Minibinder substitutions against a Nocardia Nudix hydrolase domain-containing protein

The binder covered a surface of the Nocardia Nudix hydrolase domain-containing protein made up largely of loops, centered on a strand and the proline-rich turn that follows it. The binder itself was a helical miniprotein of 68 residues. All structures and effects on binding came from computational prediction, and none was measured.

Target sequence: MHPATAAIADLVASITPWDPLEQEHIDRTLAWLASTDDIYRRVPPAVPATHLVAYVVLVDPVDRGVFLGVHRKSGLHLPMGGHVDPGEPPPAAARREALEELGIHPEFDVVGDGPLLLTVTPVTLPQPHTDVSFWYVARGHRDRSYSLDPAEFDGGRWWDLDPGTLPDTDPHLSRFLAKLHHHAAAGR

Starting binder sequence: SEVREIVERTDEFLERYGSDPEDEEFNKKWDEFADEILEKFGPGALMYYDLRKQGYSEEEAEEWYRRR

Every substitution was made in the binder. Each design was built on and compared with the parent, meaning the best design up to that point.

The first design combined Leu14→Phe and Gln54→Ser. Leu14, in helix 1, had rested against target Pro128, while Gln54, in helix 3, had met target Thr121 and hydrogen-bonded to the backbone of Pro122. Predicted affinity improved over the parent, and both substitutions were kept. Phe14 reached target Thr124 as well as Pro128, whereas Ser54 only grazed the target. The larger ring may have covered the turn better, though the two effects were not separated.

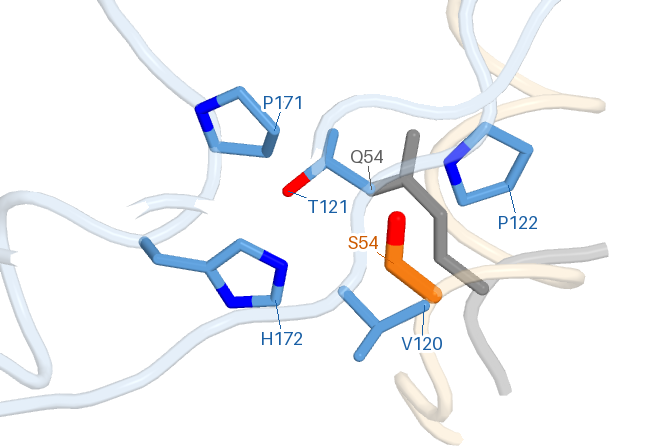
Gln54→Ser near target Thr121, Pro122 and His172, with the old side chain gray, the new one orange and target residues blue. Only one of the repeated predictions is pictured each time, with dashes for its possible hydrogen bonds; only those that persist from model to model count as bonds in the text.

Pro21→Lys replaced a loop residue that lay against target Ala46, Val47 and Ala49. With it applied, predicted binding was greatly reduced. The lysine touched target Ala46 and Pro128 but left Val47 and Ala49. A compact, rigid proline probably suited this nonpolar patch better than a flexible, charged chain.

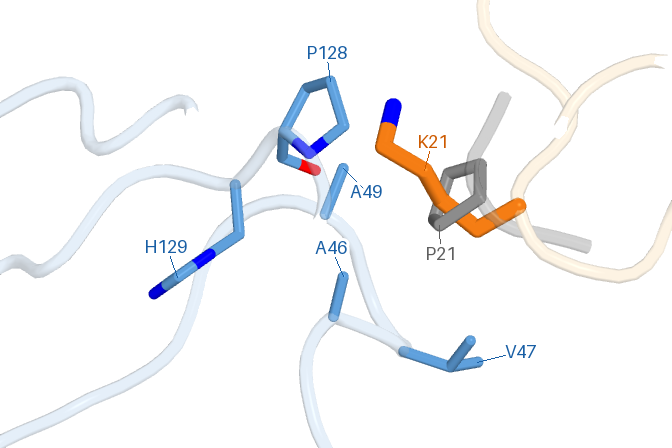
Pro21→Lys beside target Ala46, Val47, Ala49 and Pro128.

Glu22→Ile came with Leu38→Met. Glu22 had formed a salt bridge with target Arg42 and leaned on Val47, and Leu38, in helix 2, had brushed target Leu125. In predicted binding, the parent had a large advantage. Met38 sat more fully against Leu125, but Ile22 could not pair with the arginine and hardly reached Val47. The lost charge pair was a plausible cause.

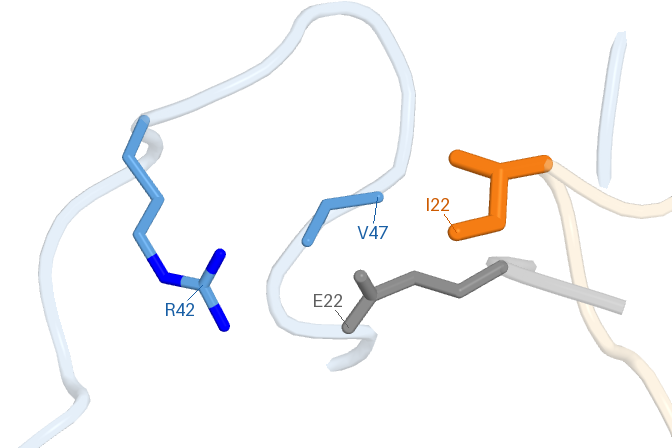
Glu22→Ile beside target Arg42 and Val47.

Asp31→Ser and Asp50→Thr were tried together. Asp31 had hydrogen-bonded to target Gln127. Asp50 had lain along target Val123 and Thr124, hydrogen-bonding to both the backbone and side chain of the threonine. Modeling suggested that the binder lost much of its affinity. No reliable bound arrangement emerged, so new contacts could not be read. Either carboxylate, or both, may have helped to position the binder.

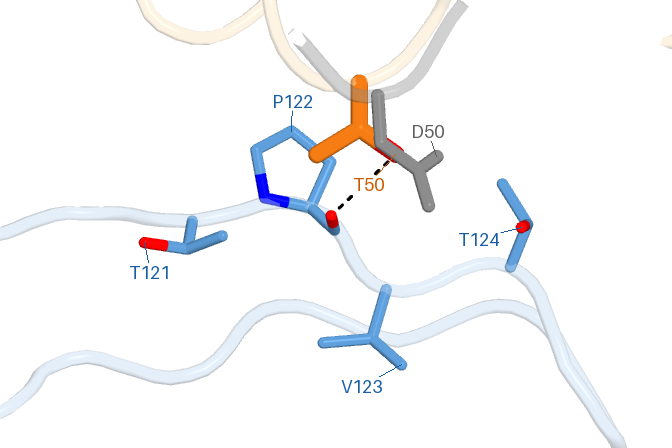
Asp50→Thr beside target Val123 and Thr124.

Next came Trp30→Glu, in helix 2. The tryptophan had covered target Thr124, Gln127 and Pro128 and hydrogen-bonded to the backbone of Pro126. The result was predicted to be a far looser binder than the parent, and the model could not place it with confidence. Putting a charge against the turn in place of a broad ring was probably costly.

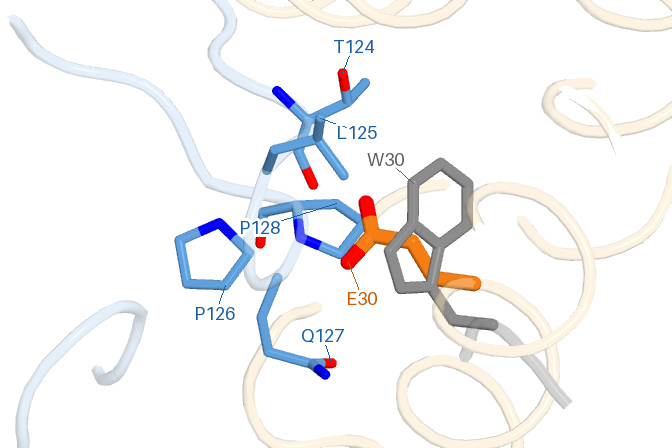
Trp30→Glu, laid onto the parent's pose, beside target Thr124 to Pro128.

Ala34→Gly altered a helix 2 residue that only just reached target Leu125. Predicted affinity declined sharply from the parent. Gly34 made no lasting contact with the target. So small a loss of contact hardly explained the result, and glycine's tendency to destabilize helices may have contributed.

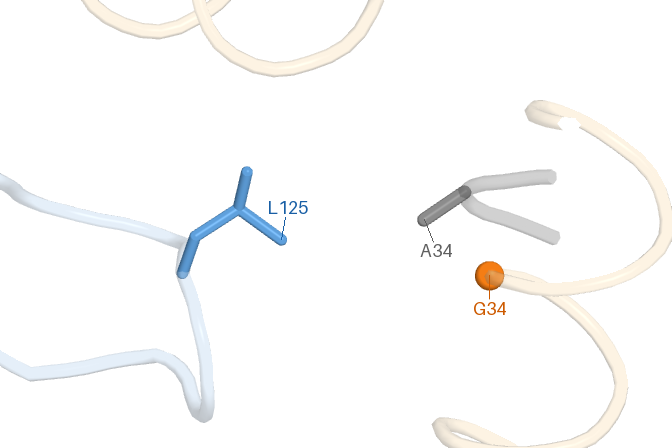
Ala34→Gly near target Leu125.

Ala34→Lys was paired with Met47→Arg, in helix 3. The old residues had made only glancing contact, with target Leu125 and Leu76 respectively. With both applied, predicted binding was enhanced, and this design became the parent. Lys34 lay against Leu125. Arg47 rested on Leu76, formed a salt bridge with target Asp168 and hydrogen-bonded to the backbone of Thr169. Both long side chains apparently bridged gaps, although their shares of the gain were unknown.

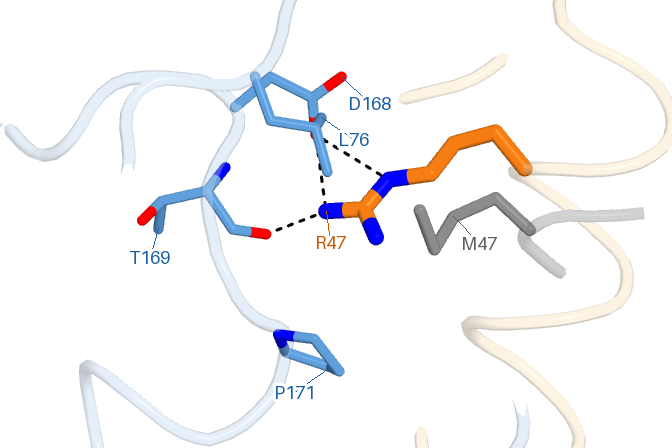
Met47→Arg among target Leu76, Asp168, Thr169 and Pro171.

Trp30→Val put a small, branched side chain in place of the ring spanning target Thr124, Gln127 and Pro128. Predicted binding came out roughly tied, and the parent was retained. Val30 touched only Pro128. However, binder Lys34 now hydrogen-bonded to the backbone of target Pro126, and binder Leu46 reached Thr124, so neighbors may have compensated.

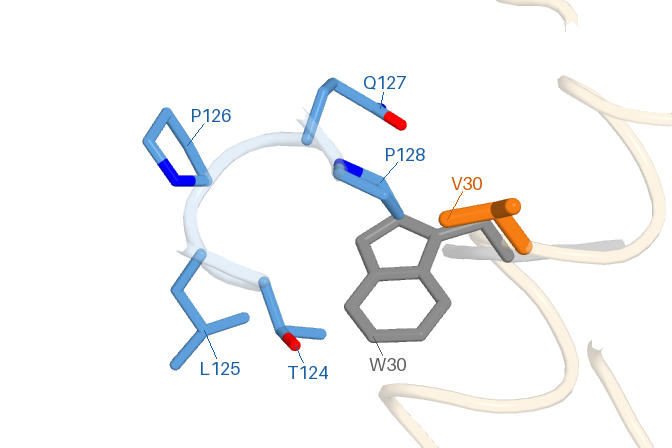
Trp30→Val beside target Thr124 to Pro128.

Phe26→Ile accompanied Arg47→Lys. Phe26, in helix 2, had contacted target Pro128, and Arg47 had engaged target Leu76, Asp168 and Thr169. According to the model, the binder lost affinity. Ile26 had no consistent contact, and Lys47 merely skimmed Leu76 and Thr169, without a salt bridge. Either loss could have mattered, but positive charge alone did not reproduce arginine's interactions.

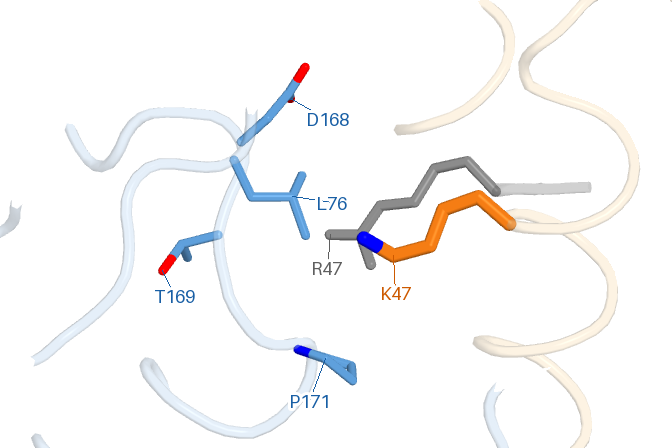
Arg47→Lys near target Leu76, Asp168 and Thr169.

Another design joined Phe26→Met with Leu46→Ile, changing residues that had touched target Pro128 and Leu125 respectively. It was predicted to bind more loosely than the parent. Ile46 met target Thr124 as well as Leu125, but Met26 fell away from the target and binder Arg47 lost its salt bridge. Position 26 may have needed its ring to reach the proline, though it was never changed alone.

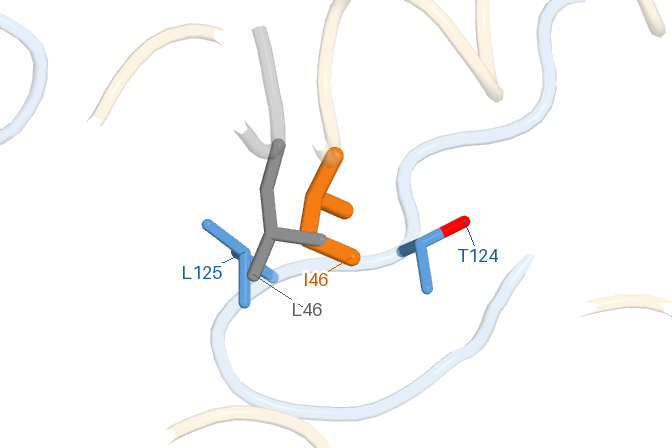
Leu46→Ile beside target Thr124 and Leu125.

Trp30→Leu again replaced the indole that covered the target's turn and bonded to its Pro126 backbone. Predicted affinity fell far below that of the parent. Like valine, leucine touched only target Pro128, but this time binder Lys34 gained no hydrogen bond, and binder Glu22 lost its salt bridge to target Arg42. These changes may have contributed, but the contacts at position 30 did not explain the gap between leucine and valine.

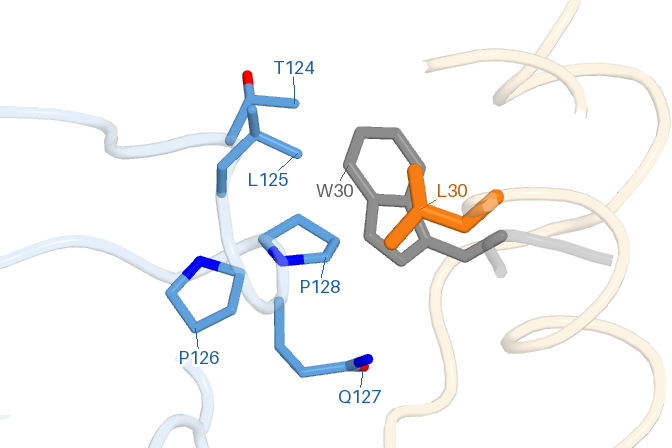
Trp30→Leu beside target Thr124 to Pro128.

Arg47→Trp and Leu51→Lys changed the partner of target Leu76, Asp168 and Thr169, along with a leucine that grazed target Pro171. With these applied, binding was expected to be much weaker. The binder shifted on the target, with Trp47 against target Ser74 and Leu125 and Lys51 making no stable contact. A bulky, neutral ring probably fitted poorly where arginine had made polar bonds.

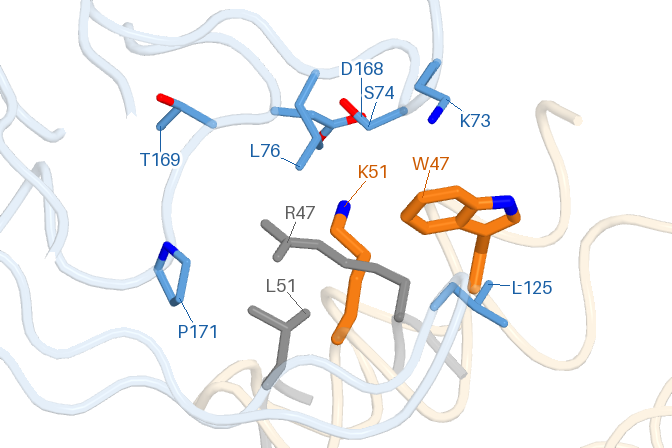
Arg47→Trp and Leu51→Lys near target Ser74, Leu76, Leu125, Asp168 and Pro171.

Asp50→Glu was combined with Leu51→Phe. Asp50 had contacted target Val123 and hydrogen-bonded to Thr124, while Leu51 had lightly touched target Pro171. The predicted advantage went to the parent. Glu50 preserved the aspartate's interactions and Phe51 settled against Pro171, although binder Phe14 left target Thr124. The contacts offered no clear explanation, and the added bulk may have disturbed the fit.

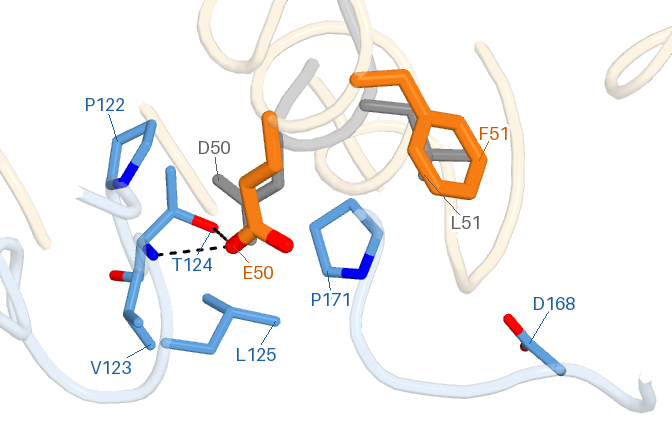
Asp50→Glu and Leu51→Phe near target Val123, Thr124 and Pro171.

Trp30→Phe exchanged the indole over target Thr124, Gln127 and Pro128 for a smaller ring unable to hydrogen-bond to Pro126. Modeling indicated that the binder gained affinity, and the substitution was carried forward. Phe30 covered the same residues, and binder Leu46 gained contact with Thr124 as binder Phe14 and Tyr49 drew back from it. The hydrogen bond was thus dispensable, and the smaller ring perhaps fitted the turn more closely.

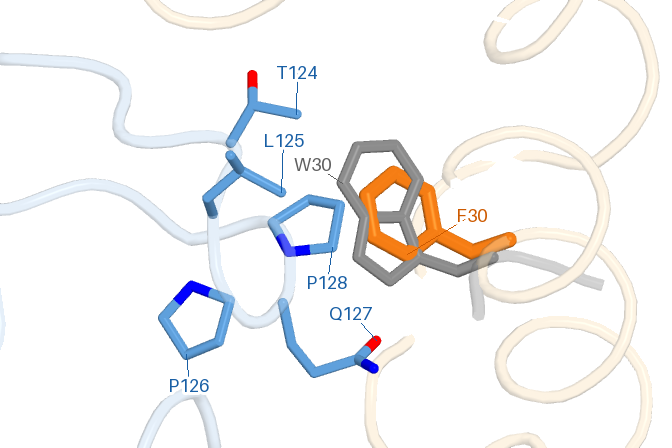
Trp30→Phe beside target Thr124 to Pro128.

Pro21→Phe was made alongside Trp64→Arg. Pro21 had sat against target Ala46, Val47 and Ala49, and Trp64, in helix 4, had both contacted and hydrogen-bonded to target Asp168. The computed result was a much looser binder than the parent. Phe21 left Ala49 and spread over target Pro45, Ala46, Val47 and Gln127. Arg64 scarcely reached Asp168 despite its complementary charge. Losing the proline's shape or the indole's bond could each have been responsible.

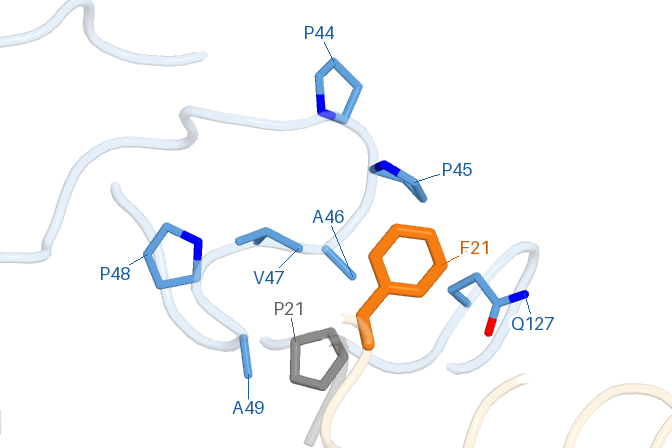
Pro21→Phe beside target Pro45, Ala46, Val47, Ala49 and Gln127.

Phe14→Leu restored a starting residue and came with Tyr49→Thr. Phe14 had rested on target Pro128, and Tyr49 had brushed target Thr124. Predicted affinity dropped steeply from the parent. Leu14 hardly met Pro128, and Thr49 stayed as marginal as the tyrosine. This was consistent with a benefit from the ring at 14, though Tyr49 may also have supported the binder's fold.

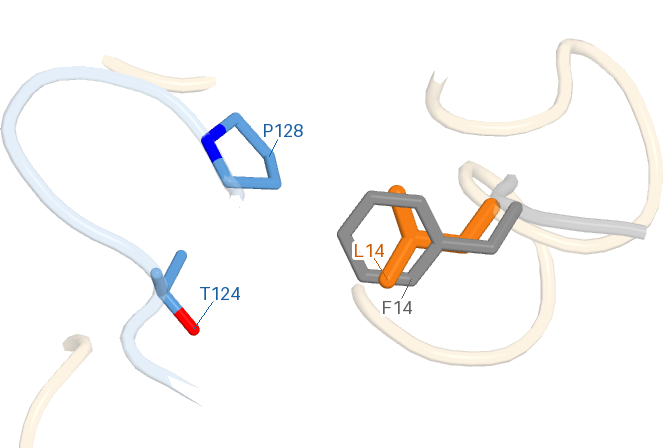
Phe14→Leu near target Thr124 and Pro128.

Phe30→Trp and Arg47→Glu changed the ring on the target's turn and the salt-bridge partner of target Asp168. With both in place, predicted binding was reduced. Trp30 regained its bond to target Pro126 but missed Gln127, and Glu47 made no persistent contact. Binder Glu22 and Asp31 also lost their polar bonds to the target. Tryptophan had already trailed phenylalanine, and repulsion between Glu47 and Asp168 may have added to the cost.

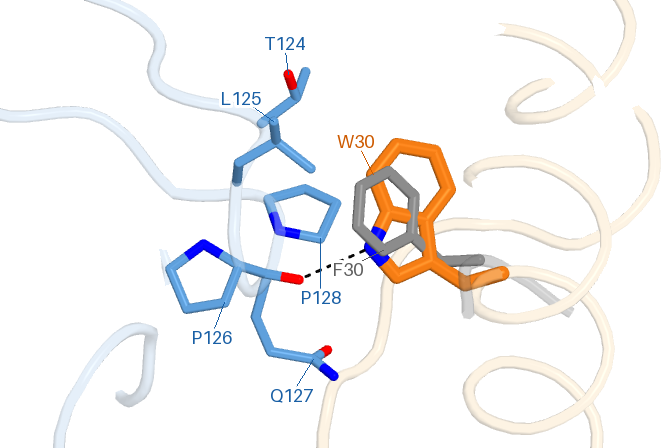
Phe30→Trp beside target Thr124 to Pro128.

Leu46→Lys replaced a helix 3 residue lying against target Thr124 and Leu125. The prediction favored the parent by a wide margin. No dependable model of the complex was obtained, probably because a charge was poorly tolerated in this largely nonpolar contact.

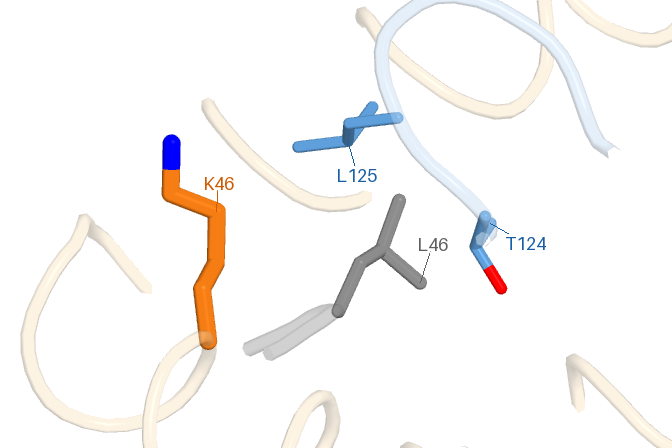
Leu46→Lys, laid onto the parent's pose, beside target Thr124 and Leu125.

The best design overall carried Leu14→Phe, Trp30→Phe, Ala34→Lys, Met47→Arg and Gln54→Ser. It was predicted to bind far better than the starting design, and its interface was modeled with confidence.

Final binder sequence: SEVREIVERTDEFFERYGSDPEDEEFNKKFDEFKDEILEKFGPGALRYYDLRKSGYSEEEAEEWYRRR

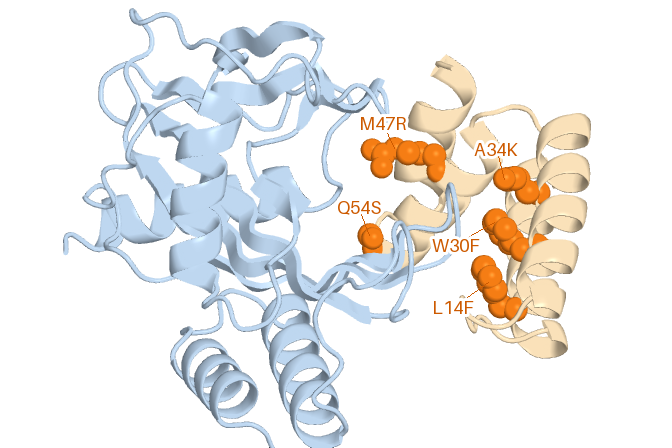
The whole final complex, with the target pale blue, the binder pale orange and side chains that differ from the start shown as orange spheres.

Overall, the predictions favored nonpolar coverage of the target's turn from Thr124 to Pro128. On the binder, that meant phenylalanines at 14, 26 and 30 around target Pro128, with Leu46 and the long chain of Lys34 against target Leu125. The evidence was most direct at 30, where phenylalanine did best, although valine matched tryptophan. Binder Pro21 suited the small nonpolar residues of the target's Ala46 to Ala49 loop.

Around this center, the favored designs kept specific polar partners: binder Asp50 for target Thr124, Asp31 for target Gln127, Glu22 for target Arg42, and Arg47 and Trp64 for target Asp168. These were only changed in pairs of substitutions, so their individual worth remained uncertain. The predictions argued most clearly against glutamate or leucine at binder position 30, lysine at 21 or 46, and glycine at 34.